The starting design was a nanobody modelled against the FAD assembly factor SdhE of a gammaproteobacterium. Its CDR2 lay across a helical surface, with CDR3 alongside and CDR1 reaching the target's C-terminal tail.

Target sequence: MAGTGSAGAAAEAQAGSPGGAGLDPEGRRLLWRCRRGMKELDVLLERFAREHLALASSEQRRTFDRFLDLPDPLLADYLLGQVTPPEPELARLACRISGRLPGGMI

Starting nanobody: QVQLVESGGGSVQAGGSLRLSCAASGKNVRLLAMGWFRQAPGKEREGVAALELVWENTYYADSVKGRFTVSLDNAKNTVYLQMNSLKPEDTALYYCAALSRPSTELLSPGAYDYWGQGTQVTVSA

The predicted pose of the binder on its target:
């Protein structure tokens, strides 16, 4: 059976790629949770997860998981509507996810 | 494009301290991490310290752990490297660098997109 190429590509991608830690079962679960069915939320959450979850500590991942437990209308308020979560860790996370404008990260 | 300007280099005796600054400026670029690198004459450029800008997690080369601290002033778009207990082996040209693509190899020079001109640090015995 000729290899499908998936094992080799996956091994190379896993061996030090930005997605290595994000491809573990927890990271994949969190990425799937980012799909809310609302286009603006999906774009922000998925980009954030793909760019930043690999470098998150276990505690930071748990905070992200808790944030994703929020109902979609509340997520929209926090990420799109300039409403600040009352819990400080979630407030910081919402700022991180809603992003900075190009150049604003500096 | 991003411009990185290092400052704070100089000469100090062993055991002394210096604080390097890296002011970042530019538009239309989303930075994910900033790092400090150094290169001594005849040696390869090596990672010293890095700060990931979203979670603010920090990373250090083993040779500087406990002596160097990287920090961020978001209001000034400036990253600092506080260097304490300096040794002659720390003598090098120090570079600030910035990363705009996802990476987990934050102490690798090859991961970084933007570089400063460097600032000299000289530690005498």
């Amino acid at each position: 059976m000729a290899g499908t190429g998936s094992a080799g590509a996956a091994a190379e991608a896993q061996a030090g790629s930005p997605g290595g830690a994000g491809l573990d079962p927890e990271g994949r679960r969190l990425l799937w949770r980012c799909r809310r069915g609302m286009k603006e939320l999906d774009v922000l959450l998925e980009r954030f997860a793909r760019e930043h979850l690999a470098l998150a500590s276990s505690e930071q991942r748990r905070t992200f998981d808790r944030f994703l437990d929020l109902p979609d209308p509340l997520l929209a308020d926090y990420l799109l509507g300039q409403v600040t979560p009352p819990e400080p860790e979630l407030a910081r996370l919402a700022c991180r996810i809603s992003g900075r404008l190009p150049g604003g990260m500096i | 494009q991003v411009q990185l300007v290092e400052s704070g280099g100089g000469s100090v005796q062993a055991g002394g301290s210096l604080r390097l600054s890296c002011a970042a400026s530019g538009k239309n670029v989303r930075l994910l991490a900033m790092g400090w690198f150094r290169q001594a004459p005849g040696k390869e450029r090596e990672g010293v310290a890095a700060l990931e800008l979203v979670w603010e997690n920090t990373y250090y080369a083993d040779s500087v752990k406990g002596r160097f601290t990287v920090s961020l002033d978001n209001a000034k778009n400036t990253v600092y490297l506080q260097m304490n207990s300096l040794k002659p082996e720390d003598t090098a040209l120090y570079y600030c660098a910035a990363l705009s693509r996802p990476s987990t190899e934050l102490l690798s020079p090859g991961a970084y997109d933007y570089w400063g001109q460097g600032t000299q640090v000289t530690v005498s015995a």

Residues are numbered sequentially along each chain, not by an antibody scheme. Binder V54 and W55 occupied a patch around target F48 and H52, while binder E52, N57, T104 and L106 surrounded target L55. Binder R30 and P102 met target E51, and binder V2 and L31 rested against I106 of the target's tail. All structures and binding effects described here were predicted by computation, and none was measured. Each step edited the best design so far, called the template.

The first step, W55F in CDR2, was far inferior by the score. Phenylalanine kept most of the tryptophan's contacts, but it no longer reached target L93 and lost the hydrogen bond to the backbone of target H52. The site appeared to need the larger indole ring, its NH donor, or both.

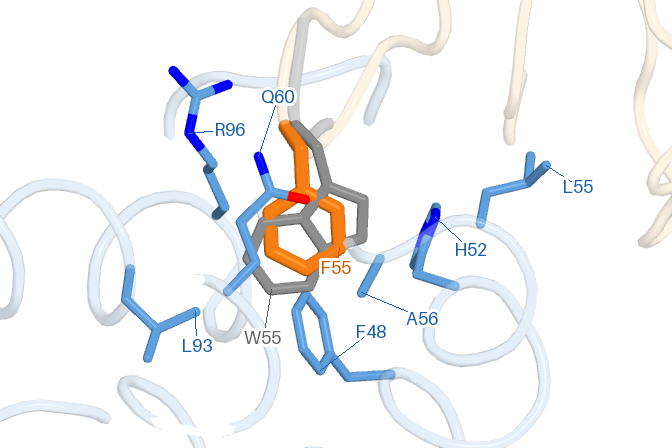
Binder W55F among target F48, H52, Q60 and L93, with the old side chain gray, the new one orange and target residues blue. In every panel, a dashed line is a polar contact in that particular model; the discussion ignores those that don't recur across predictions.

L53M, also in CDR2, was superior by the score and became the template. Leucine had made no steady contact, whereas the longer, more flexible methionine grazed target G104 in the tail. The pose shifted: binder W55 gained contact with target L55 and a backbone hydrogen bond to target Q60, while binder R30 lost its salt bridge to target E51. The benefit may have come from this resettling as much as from the methionine's light touch.

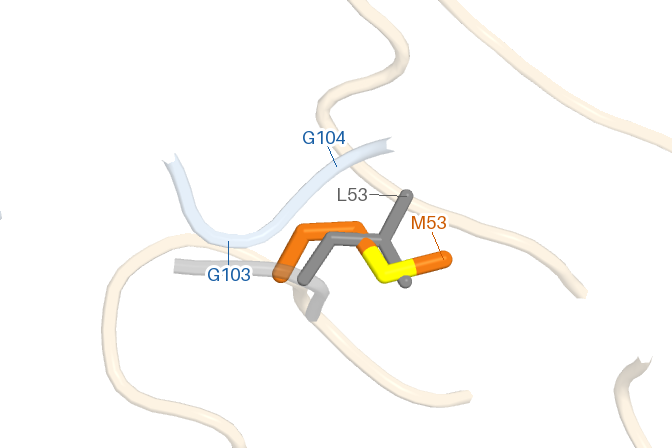
Binder L53M near target G103 and G104, with the old binder laid onto the new pose.

Combining G26V, W55I and P102Y gave a far inferior score, and the variant could not be placed reliably on the target. In the template, binder G26 had brushed the tail and binder P102 had leaned on target E51. Isoleucine lacks the ring and donor of binder W55, a plausible cause, although the edits were not separated.

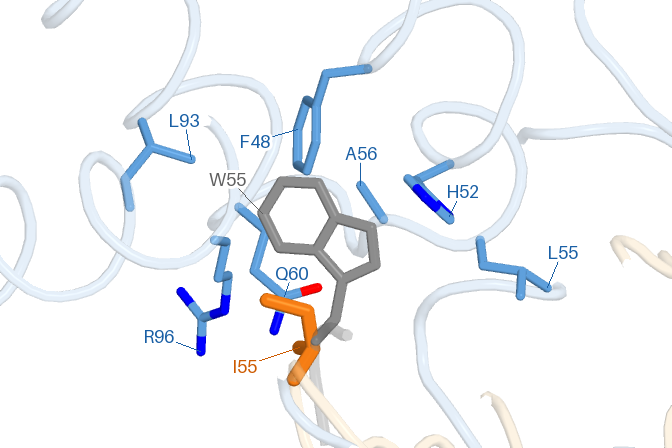
Binder W55I among target F48, H52, L93 and R96, with the variant laid onto the earlier design's pose.

The next step, N57T with T104I and L107V, was also far inferior by the score and yielded no dependable pose. Binder N57 had hydrogen-bonded to target Q60 and the backbone of target L55, which a shorter threonine might not reach. Binder T104 had also touched target L55, while binder L107 had no steady partner. No single edit could be blamed.

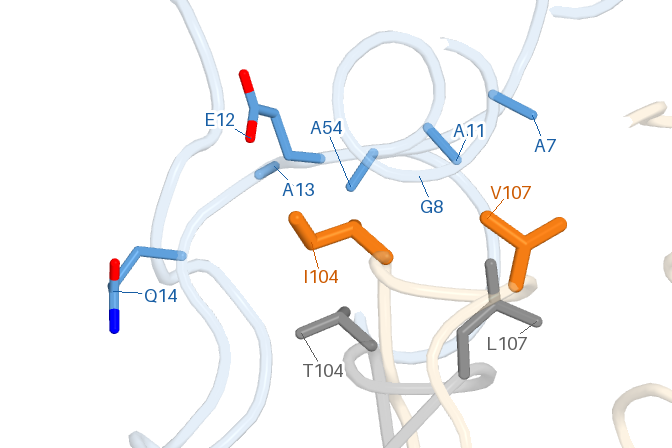
Binder T104I and L107V with target A11, E12, Q14 and A54.

L32Y, A33V and Y59F together were superior by the score, and all were carried forward. In CDR1, leucine 32 had contacted only target H52; tyrosine kept that contact, lay against target E51 and hydrogen-bonded to it. Binder position 33 stayed off the interface, and position 59 still only skimmed target L55. The pose shifted, bringing binder R30 and V54 onto target G103 while binder W55 gave up its recent gains. A ring bearing a hydroxyl suits a histidine beside a carboxylate, but the tyrosine's share of the gain was not isolated.

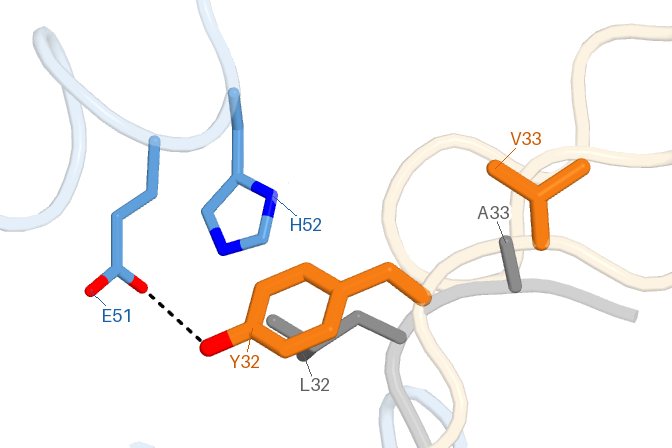
Binder L32Y and A33V with target E51 and H52.

With N28K, Y32W and E52N, the design was far inferior by the score. Tryptophan still covered target E51 and H52, but its hydrogen bond went to the histidine instead of the glutamate. Binder N52 scarcely reached target L55, and binder K28 kept only a faint touch on target I106. As the pose moved, hydrogen bonds to the backbone of target G103 and I106 were lost, so a looser hold on the tail may have contributed.

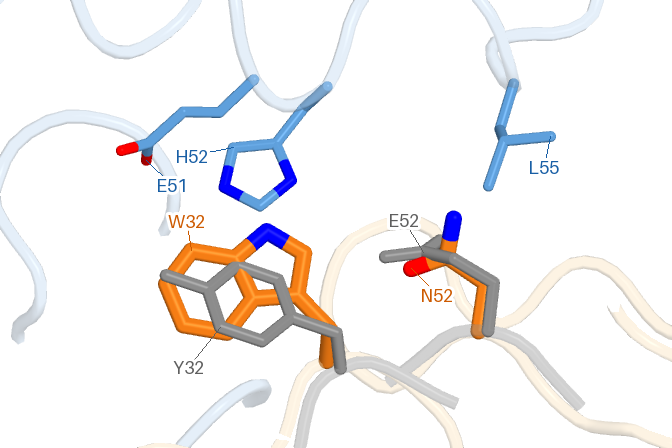
Binder Y32W and E52N with target E51, H52 and L55.

M53L with T58P proved inferior by the score. Binder M53 had by now settled against target G104, and restoring leucine removed that contact. Those with target G103 went too, although binder T104 gained a hydrogen bond to the backbone of target G16. This agreed with the earlier benefit of methionine, but the proline, which had no steady target contact, could also have strained CDR2.

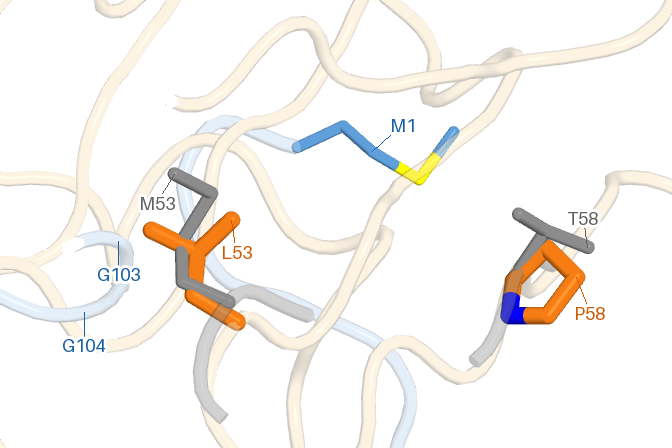
Binder M53L and T58P with target M1, G103 and G104.

The score for V29L, W55F and T104A was far inferior to the template's, and no trustworthy pose emerged. Binder V29 had paired its backbone with target I106, and binder T104 had rested on target L55. W55F had already been costly alone and was a likely contributor.

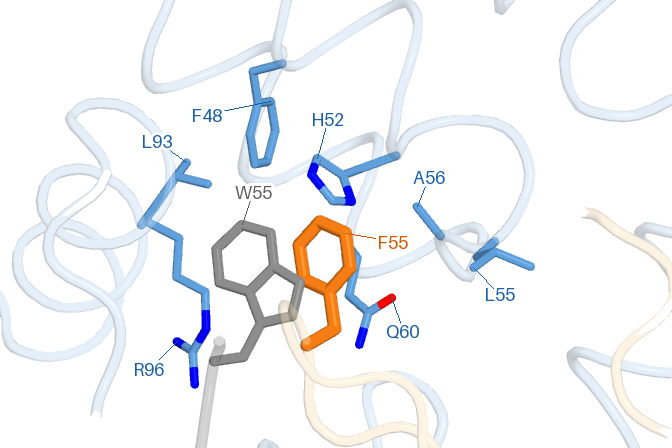
Binder W55F with target F48, H52, A56, Q60 and L93.

In CDR3, P102G with E105D was far inferior by the score. Glycine lost the contact that the proline ring had made with target E51, while neither acidic residue at binder position 105 engaged the target steadily.

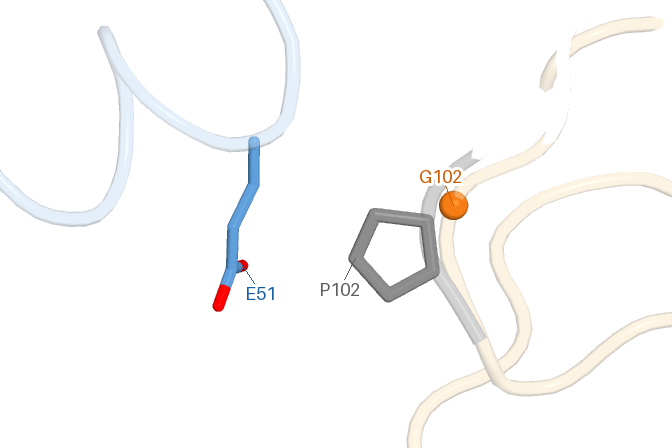
Binder P102G beside target E51.

P102G alone was likewise far inferior by the score, showing that E105D was not needed for the loss. The glycine merely brushed target P18, binder Y32 no longer lay against target E51, and binder T104 left target L55. Proline restricts the backbone and glycine frees it, so the proline probably shaped CDR3 as well as supplying contact.

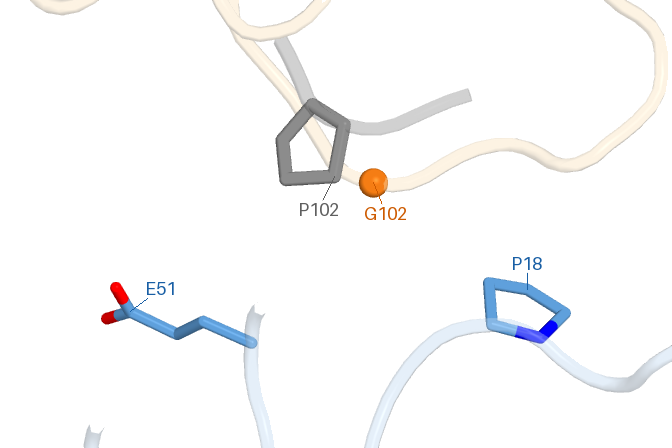
Binder P102G with target P18 and E51.

V54L left the score essentially unchanged, and the template was kept. Like valine, leucine contacted target F48, H52 and R96 and made a backbone hydrogen bond to R96, though it did not touch target G103. This partly hydrophobic site seemed to accept either aliphatic side chain.

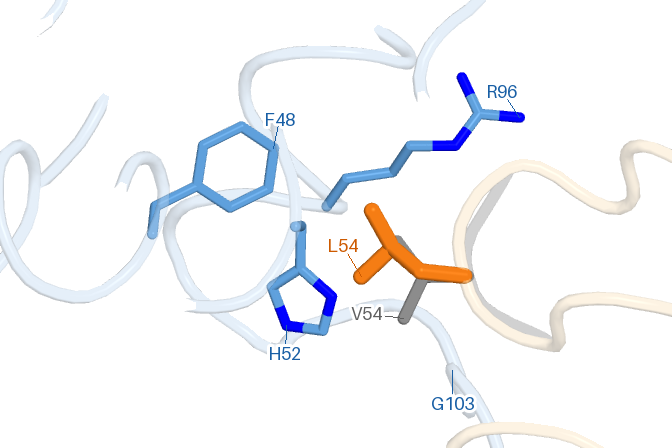
Binder V54L among target F48, H52, R96 and G103.

Pairing M53L with V54F made the design far inferior by the score. The leucine still met target G104, and phenylalanine retained valine's partners except target G103. However, binder R30 lost its hold on the tail and binder W55 parted from target R96, which formed a salt bridge with binder E56. The aromatic ring may have crowded its neighbours, though removing methionine could also have mattered.

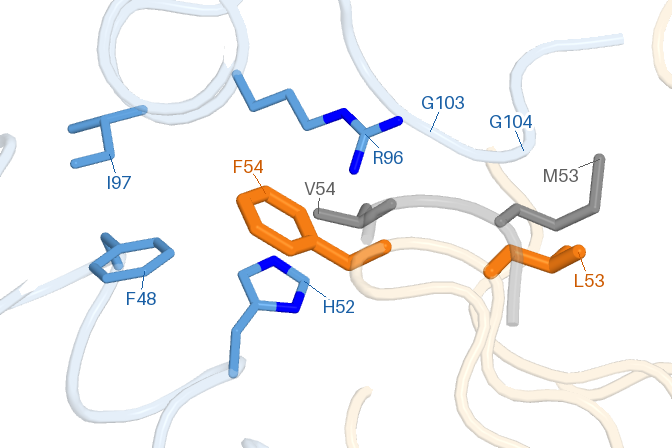
Binder V54F and M53L with target F48, H52, R96 and G104.

L31R with P102Y was far inferior by the score, and its placement on the target was uncertain. Binder L31 had lain against target I106 and paired its backbone with target G104. Arginine would bring charge to that hydrophobic contact, and tyrosine would remove the proline's constraint on CDR3; either could have been responsible.

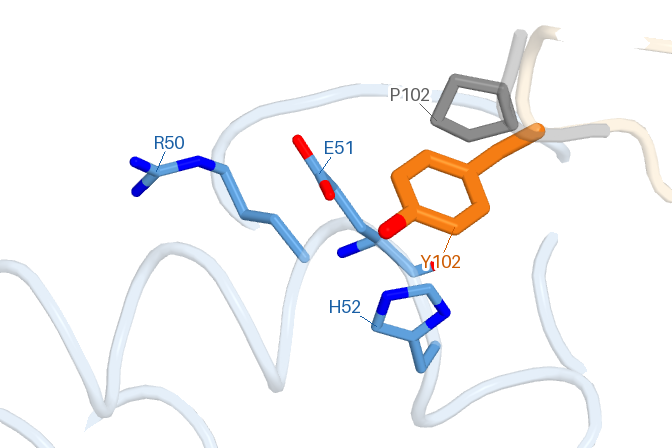
Binder P102Y near target R50, E51 and H52, with the variant laid onto the earlier design's pose.

A step combining V54F, E56Q and F59Y was far inferior by the score. Binder Q56 and Y59 made only glancing contact, with target R96 and L55 respectively. As in the earlier phenylalanine 54 variant, binder W55 lost target R96 and binder R30 lost its bond to target G103, this time with methionine 53 present. The recurrence supported the crowding interpretation without proving it.

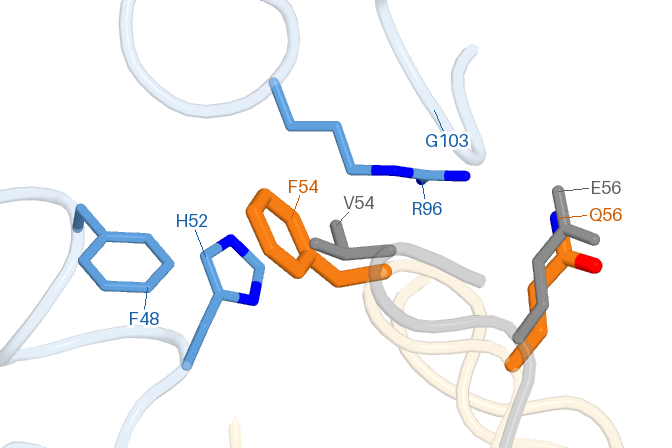
Binder V54F and E56Q with target F48, H52, R96 and G103.

Y32V and S103G together produced a far inferior score. Valine kept contact with target H52 but lost both the packing and the hydrogen bond at target E51, and binder R30, M53 and V54 lost contacts with the tail. Binder position 103 grazed target L55 before and after. The missing tyrosine was the more visible explanation, although glycine may have loosened CDR3.

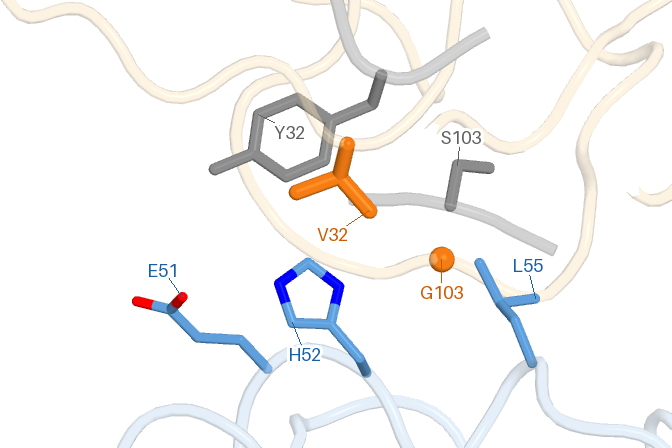
Binder Y32V and S103G with target E51, H52 and L55.

The variant carrying E52P, V54F and F59Y was far inferior by the score and had no reliable pose from which to read contacts. Binder E52 had rested against target L55. Proline there might have distorted CDR2, adding to the suspected cost of phenylalanine 54.

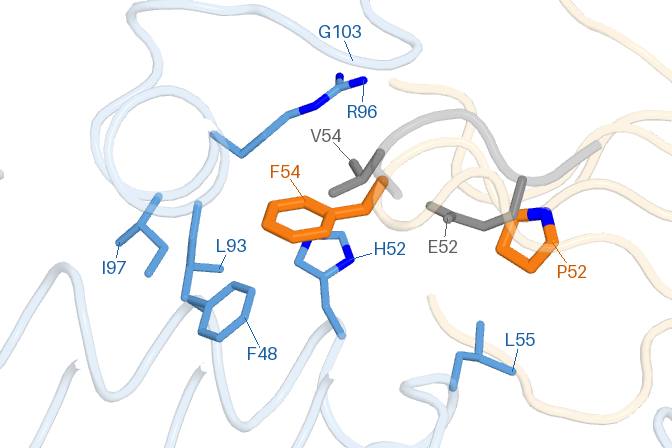
Binder V54F and E52P with target F48, H52, L55 and R96.

E52D with V54L was superior by the score and became the template. The shorter aspartate preserved contact with target L55, leucine made the same contacts as when tried alone, and binder W55 regained its contact with target L55. Because V54L alone had been neutral, the gain pointed to E52D, by itself or in concert with leucine. A shorter acid may have let CDR2 settle more closely, though the contacts changed too little to establish this.

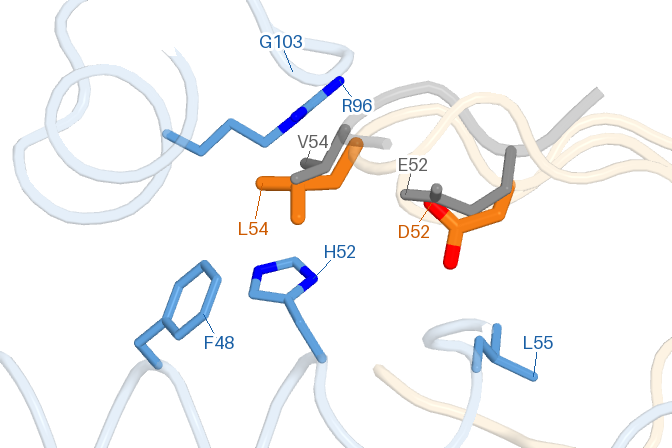
Binder V54L and E52D with target F48, H52, L55 and R96.

This design was the best overall and far superior to the start by the score. It carried L32Y, A33V, E52D, M53 from the L53M edit, V54L and Y59F, and its interface was predicted with confidence.

Final nanobody: QVQLVESGGGSVQAGGSLRLSCAASGKNVRLYVMGWFRQAPGKEREGVAALDMLWENTFYADSVKGRFTVSLDNAKNTVYLQMNSLKPEDTALYYCAALSRPSTELLSPGAYDYWGQGTQVTVSA

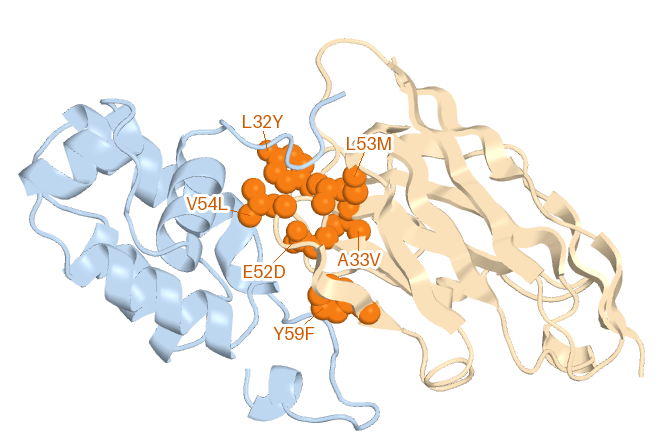
The whole final complex, with the target pale blue, the binder pale orange and side chains that differ from the start as orange spheres.

The predictions favored an interface centred on CDR2. Binder position 55 called for tryptophan, spanning the patch around target F48 and L93 and donating a hydrogen bond to the backbone of target H52. Around it, the preferred binder residues were valine or leucine at 54, methionine at 53 facing the tail, and aspartate at 52 (tested only with leucine 54), while the retained N57 supplied polar contacts. At target E51, the predictions favored binder Y32, with its ring and hydroxyl, and a rigid binder P102. The target's tail was held by backbone pairing with binder V29 and L31, hydrogen bonds from binder R30, and hydrophobic contact around target I106.

The clearest edits to avoid were W55F and P102G, each costly alone. The predictions also disfavored binders with phenylalanine at 54, valine or tryptophan at 32, asparagine or proline at 52, or arginine at 31, although these appeared only alongside other edits.